# Substitutions in an antibody Fv against DSY3086

Target, UPF0751 protein DSY3086 from Desulfitobacterium hafniense: MKLAIIGGYNFERHSKSMGKLKNIELRFHDGVPKKNNKKVLENLIKDTDCVIIVQMVCSHSSMWDAKDVARKYNKKIYYSQAKGLASVLTMIEKEHGIRTA

Starting Fv: VH: QVQLQQSGPRLVRPSQTLSLTCAISGDSIINDDGLSSWIRQSPSRGLEWLGRTLYLVRWTNDYAVSVKSRITVNPDTSRNQFTLQLNSVTPEDTALYYCARPQRDTDDDRNRWGHYWGQGTLVTVSS VL: QSALTQPASVSGSPGQSITISCTGTSSNEGLLKSVNWYQQHPDKAPKVLLYEVNKRASGVSSRFSGSKSGNTASLTISGLQAEDQADYHCSSEVILTGTVFGGGTKLTVL

Here is the predicted structure of the unmutated complex.
Amino acid sequence: MKLAIIGGYNFERHSKSMGKLKNIELRFHDGVPKKNNKKVLENLIKDTDCVIIVQMVCSHSSMWDAKDVARKYNKKIYYSQAKGLASVLTMIEKEHGIRTA
Amino acid sequence: QVQLQQSGPRLVRPSQTLSLTCAISGDSIINDDGLSSWIRQSPSRGLEWLGRTLYLVRWTNDYAVSVKSRITVNPDTSRNQFTLQLNSVTPEDTALYYCARPQRDTDDDRNRWGHYWGQGTLVTVSS
Amino acid sequence: QSALTQPASVSGSPGQSITISCTGTSSNEGLLKSVNWYQQHPDKAPKVLLYEVNKRASGVSSRFSGSKSGNTASLTISGLQAEDQADYHCSSEVILTGTVFGGGTKLTVL
């Protein structure tokens, strides 16, 4: 299962400290706009199974661009109010009935 | 044409609650993910973002650390308006208060954060 | 104190170019990628000039341009005009602290 995670403080670094995750592949955008941000997000999202927006730790422009891209490629969007990666993974485990640890 | 019209008292006593209203015309409060913000301006601190509300699947808020313990932003979809509540005010809360909302143009992308501003409300906190 | 530092004032003569800086602290994680610029005339609300560093809002003259290098964003006004005399503010979305503004810069046109 491939997930695009948009936002979150140091989530990519935190994911590496968690070791190998089962049943899941994570792709990260830090929620800070990049040059050609919509294209960056398109390349990140188009081949994923769903998109998670970490709404408390994401720029509004990146959130809106990610929503536009997710709609273009018919991707399910989840919104997390959590600030930590572990909480985001717990939400996904419940939603899809999987274990990642 | 979108307009933000502010209202509320201009004088508030120390320790009381400051309450301001921003009424929206020409747009719905739920548009642009309901993003609705409060900003204040004073000579000593300049422009200061206070907080915002968002409507994604439900209303959620985020606030500046400096006021987080005292602030509430309340959307009111039935009146197409949103309010600021700032509790336990002191003279340091004397400022010109603004509400702001984005404009998201599909082709022009004019501004994603603070395109429309209210007219401003000068609130004095004094005995 | 503001997390974004601007000079308190700048001045220039009509026709000149001027630059206003907006510098984040080393702890800002390089968040100046989302910098907005606002113009504010006396007794008026701020008006957005630029967003996302260098994109002009609709109706804003091409005399206004923006750039970023490292942890410093810059607003450049070319062909300075008397009507450009105003306060100028930068802002950025700072992860975990929301949106912050610079202290503001008063531009005087001589």

The target site combined a helical stretch (H60, S61, W64, D65, K67, R71), the strand residue Y79, and loops carrying Y9, G31 to P33, Q55 to S59 and Q81. The heavy chain mostly faced the helix and strand, and the light chain mostly the loops. Numbering is sequential along each chain.

All structures and binding outcomes here were computed by a model rather than measured. Each round started from the running best.

## Round 1

Predicted affinity for heavy-chain R104W + light-chain E29Y + E93S was severely compromised. R104 had formed a salt bridge with target D68, E29 had rested against target Y9, and E93 had hydrogen-bonded to target H60. The variant could not be placed reliably, so its contacts were unknown and no single substitution could be blamed. The starting design stayed.

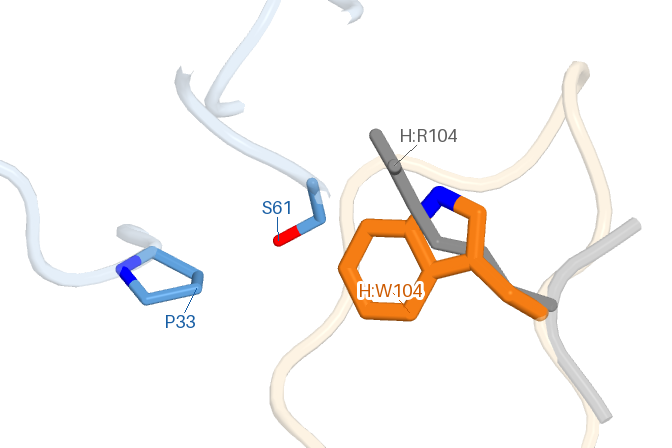
Heavy-chain R104W near target P33 and S61, with the old binder overlaid on the new pose (old side chain gray, new orange, target blue). In every panel, a dashed line is a polar contact in that particular model; the text counts only contacts that most of the models share.

## Round 2

Once heavy-chain D32M + L56E + light-chain E29V were in the sequence, computed affinity was far lower. D32 had grazed target W64, E29 had touched target Y9, and L56 had nestled against target Q55, M63 and Y79. Burying a charge in that partly hydrophobic patch may have been costly, but no dependable pose emerged to check this. The set was dropped.

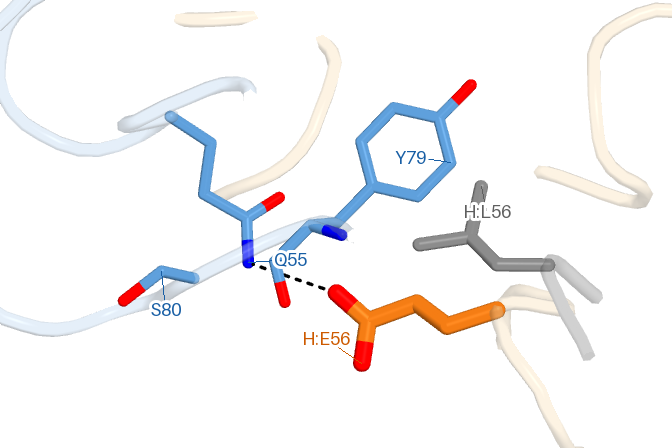
Heavy-chain L56E near target Q55, Y79 and S80, with the old binder overlaid on the new pose.

## Round 3

According to the structural model, light-chain K33N + L96G + T99D increased binding. K33 had touched target V32 while sitting near the similarly charged target K34; N33 instead hydrogen-bonded to the backbone of target P33. G96 gave up leucine's contact with target Y9, and position 99 had no stable contact either way. Relief of repulsion was plausible, although the pose also shifted and no substitution was isolated. All three were carried forward.

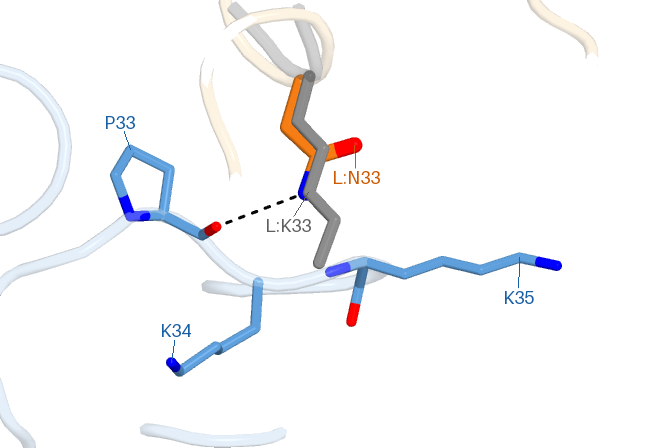
Light-chain K33N near target P33, K34 and K35, with the old binder overlaid on the new pose.

## Round 4

The binder with heavy-chain V57L + light-chain G30I + I95S was expected to bind far less avidly than the running best. Heavy-chain V57 had leaned on target Y79, G30 had brushed target V32 and P33, and I95 had lain among target G31, V32 and V57 to S59. Polar serine may have suited that niche poorly, but without a trustworthy pose the cause remained open. Nothing was kept.

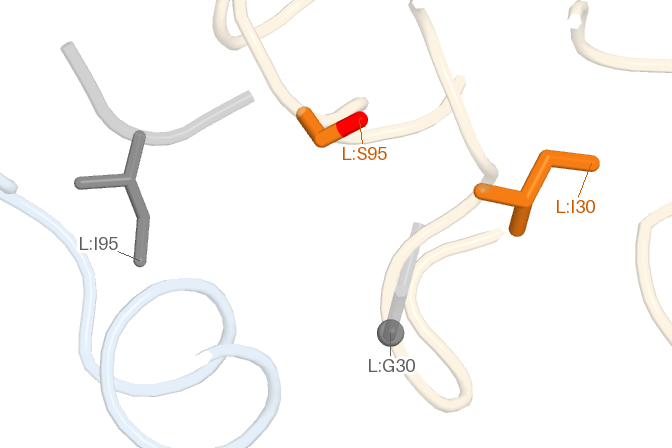
Light-chain I95S and G30I, with the old binder overlaid on the new pose and no target residue near enough to draw.

## Round 5

Predicted affinity for heavy-chain L54Y + T60S was slightly improved. L54 had only skimmed target Q55 and H60, whereas Y54 settled against H60. S60 preserved threonine's hydrogen bond to target Q55. An aromatic ring beside histidine could explain the small gain, though the substitutions were not separated. Both entered the running best.

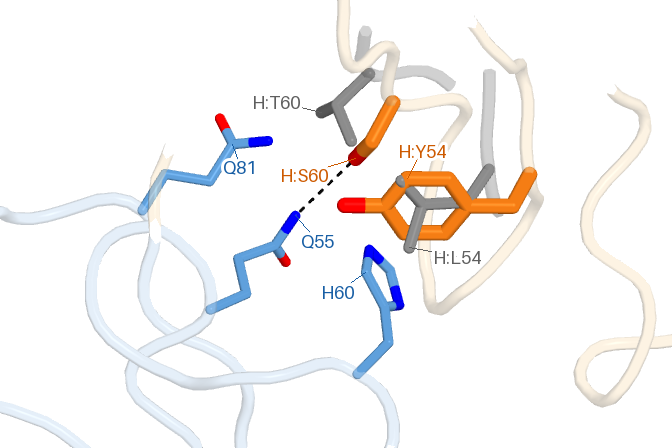
Heavy-chain L54Y and T60S with target Q55, H60 and Q81.

## Round 6

With light-chain I95A in the sequence, modelled affinity was essentially unchanged. Alanine still reached target V32, C58 and S59 but lost target V57, while the heavy chain gained contact with target W64. Isoleucine's full bulk therefore seemed dispensable, but the running best kept I95.

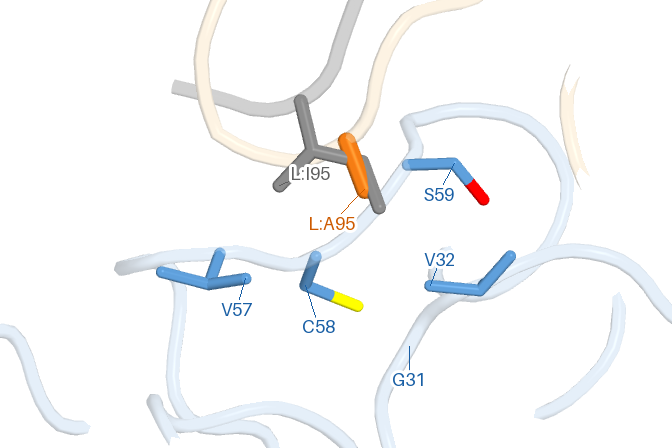
Light-chain I95A with target G31, V32, V57, C58 and S59.

## Round 7

According to the model, heavy-chain L56F + R112Y + light-chain G30W sharply decreased binding. F56 added target I53 and M63 to leucine's contacts, and W30 pressed on target V32, which glycine had hardly reached. Y112 lost arginine's contact with target W64 and its salt bridge to target D65. Heavy-chain L35 also came away from W64. The bulky rings may have disturbed the overall fit despite their new contacts, and the set was discarded.

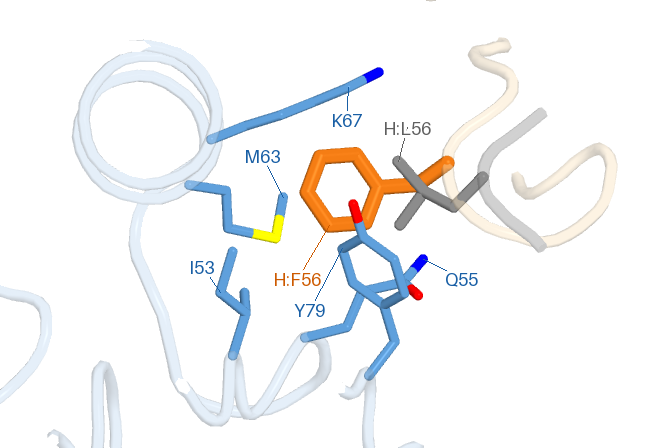
Heavy-chain L56F with target I53, Q55, M63, K67 and Y79.

## Round 8

The binder with heavy-chain R112T was predicted to bind about as avidly as the running best. Threonine also lost target W64 and D65, but heavy-chain R110 moved against W64, perhaps compensating. This suggested that losing R112's contacts did not alone explain round 7. R112 stayed.

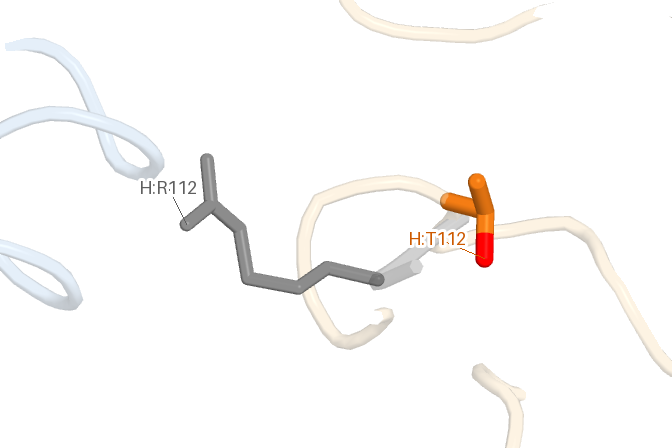
Heavy-chain R112T, with the old binder overlaid on the new pose and no target residue within drawing range.

## Round 9

Computed affinity for heavy-chain D33N + G34A + R58T was improved. N33 exchanged a salt bridge to target K67 for a hydrogen bond and lay against target W64. A34 newly grazed W64, while position 58 stayed at the fringe of target Q81. Heavy-chain R104 also took over the salt bridge to target D65 from heavy-chain R112. A better fit along the helix may have been responsible, and the three were carried forward as a group.

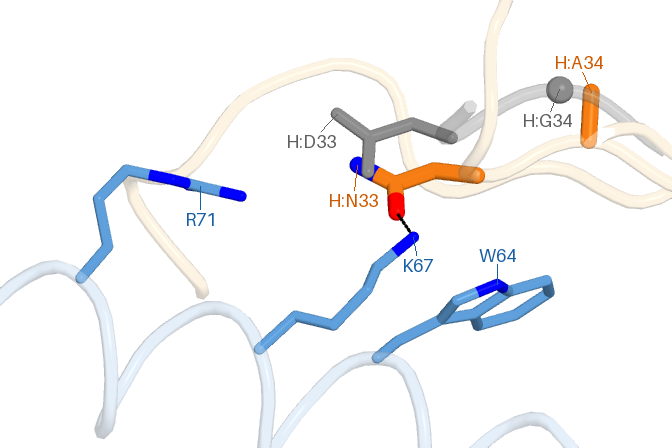
Heavy-chain D33N and G34A with target W64, K67 and R71.

## Round 10

Once heavy-chain V57E was in place, predicted affinity was higher. Both side chains rested on target Y79, which glutamate can do through its methylene groups. Elsewhere, heavy-chain R104 no longer sat near the like charge of target K38. The local contacts did not explain the gain, but E57 joined the running best.

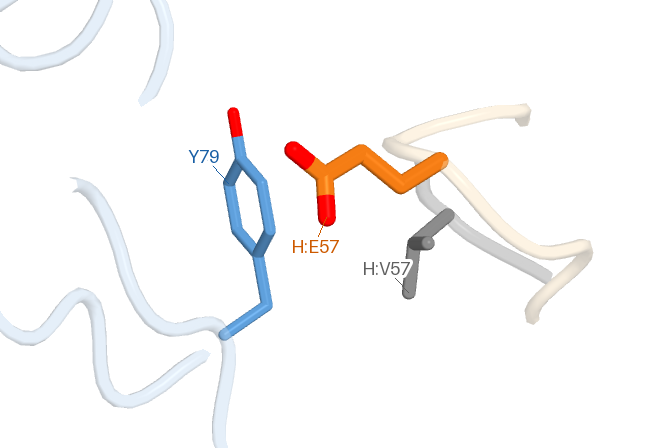
Heavy-chain V57E with target Y79.

## Round 11

According to the model, heavy-chain D32E + D105H + light-chain T97V left binding largely unaffected. D32 had formed salt bridges with target K67 and R71. The longer E32 kept only the R71 bridge, and the backbone hydrogen bond moved from target K67 to W64. Positions 105 and 97 had no lasting target contact before or after. None was retained.

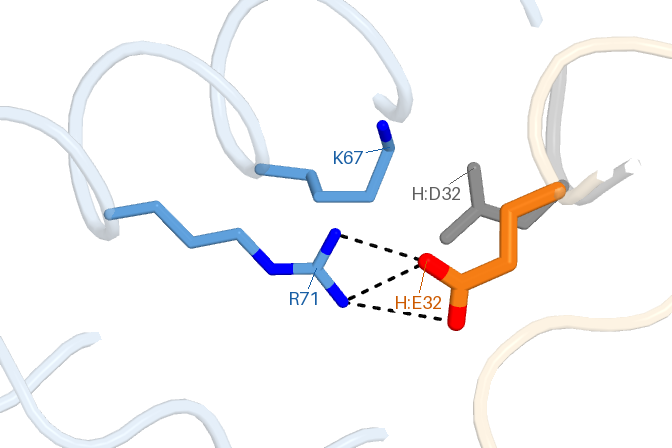
Heavy-chain D32E with target K67 and R71.

## Round 12

The binder with heavy-chain W113L was expected to bind far less avidly than the running best. W113 had lain against target S61 and W64, and leucine held neither. Heavy-chain L35 also lost W64, and heavy-chain D32 and N33 lost hydrogen bonds to target K67, although N33 gained bonding to W64. In this background, the large indole appeared to support the fit along the helix. W113 stayed.

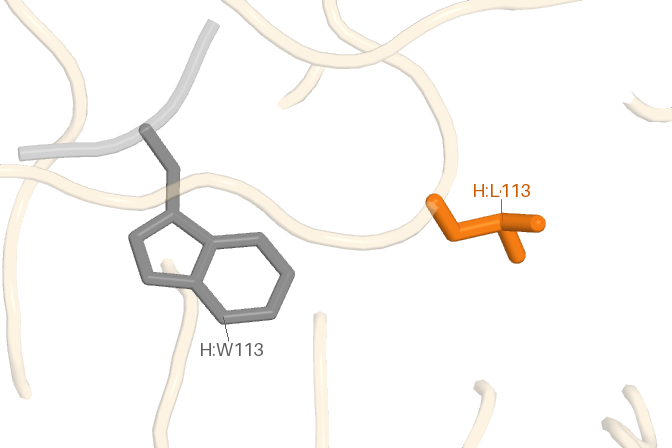
Heavy-chain W113L, with the old binder overlaid on the new pose and no target residue close enough to show.

## Round 13

Predicted affinity for light-chain G30R was essentially unaltered. Glycine had scarcely touched target V32, while arginine stretched across target Y9 and V32. Other contacts formed too, but heavy-chain D32 lost its salt bridge to target R71, possibly offsetting them. G30 remained.

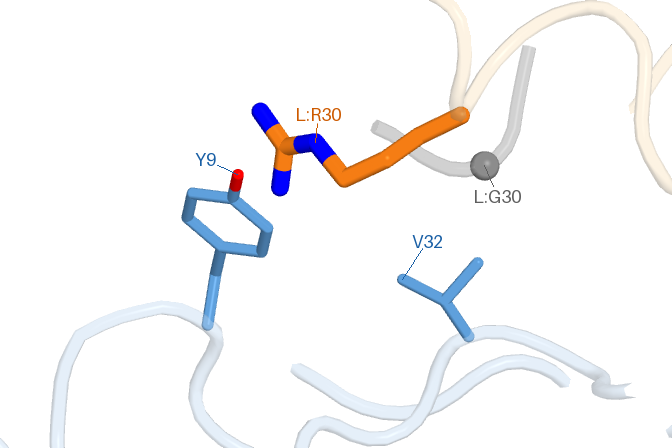
Light-chain G30R with target Y9 and V32.

## Round 14

Once heavy-chain N33P + L56S + light-chain I95S were in the sequence, computed affinity was far lower. N33 had hydrogen-bonded to target K67, which a proline side chain cannot do. L56 had contacted target Q55, K67 and Y79, and I95 the target loops around V32 and V57, where serines would offer less nonpolar surface. Any of these could have mattered, as the model found no reliable placement. The set was dropped.

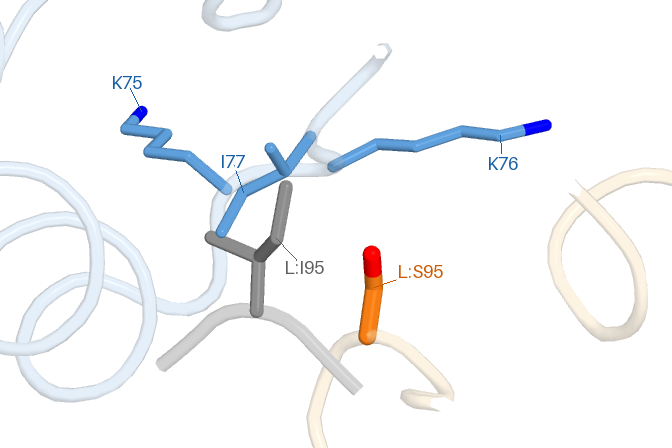
Light-chain I95S near target K75, K76 and I77, with the old binder overlaid on the new pose.

## Round 15

According to the model, heavy-chain N33Y + W113D + light-chain I95L left binding about the same. In place of asparagine's hydrogen bond to target K67, Y33 spread over target W64, K67 and D68 and hydrogen-bonded to D68 and R71. D113 kept only a glancing contact with W64, and L95 traded target V32 for Y9. Given round 12, Y33 may have compensated for the missing tryptophan, though it was never tested alone. The running best stood.

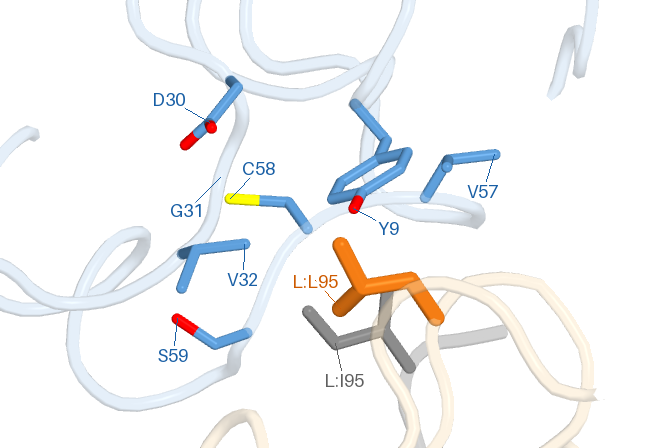
Light-chain I95L with target Y9, V32, V57, C58 and S59.

## What the predictions favor against this target

The best design carried heavy-chain D33N + G34A + L54Y + V57E + R58T + T60S and light-chain K33N + L96G + T99D. It was predicted to bind far better than the start, with a confidently modelled interface.

Final Fv: VH: QVQLQQSGPRLVRPSQTLSLTCAISGDSIINDNALSSWIRQSPSRGLEWLGRTYYLETWSNDYAVSVKSRITVNPDTSRNQFTLQLNSVTPEDTALYYCARPQRDTDDDRNRWGHYWGQGTLVTVSS VL: QSALTQPASVSGSPGQSITISCTGTSSNEGLLNSVNWYQQHPDKAPKVLLYEVNKRASGVSSRFSGSKSGNTASLTISGLQAEDQADYHCSSEVIGTGDVFGGGTKLTVL

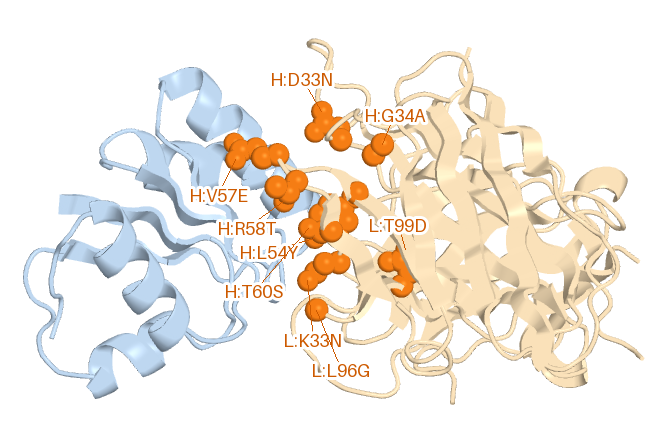
The final complex, with the target pale blue, the binder pale orange and side chains that differ from the start as orange spheres.

Along the target helix, the predictions favored covering W64 with large side chains, here heavy-chain L35, R104 and especially W113. Polar partners surrounded that core: acidic heavy-chain D32 for target K67 and R71, the heavy-chain N33 amide for K67, and basic R104 for target D65. Target H60 took an aromatic neighbor in heavy-chain Y54 and hydrogen bonds from heavy-chain R52 and light-chain E93.

Beside target Y79, the favored design had nonpolar heavy-chain L56 and glutamate at heavy-chain 57, while the hydroxyl-bearing heavy-chain Y54 and S60 bonded to target Q55. Light-chain E29 engaged target Y9. Light-chain position 95 suited an aliphatic side chain against the target loops, and even alanine sufficed.

The clearest thing to avoid was shrinking heavy-chain W113 without other cover for target W64. With less certainty, because they came only in combinations, the predictions also disfavored replacing heavy-chain L56, putting serine at light-chain 95, and leaving a positive charge beside target K34. Extra contacts alone did not ensure better predicted binding.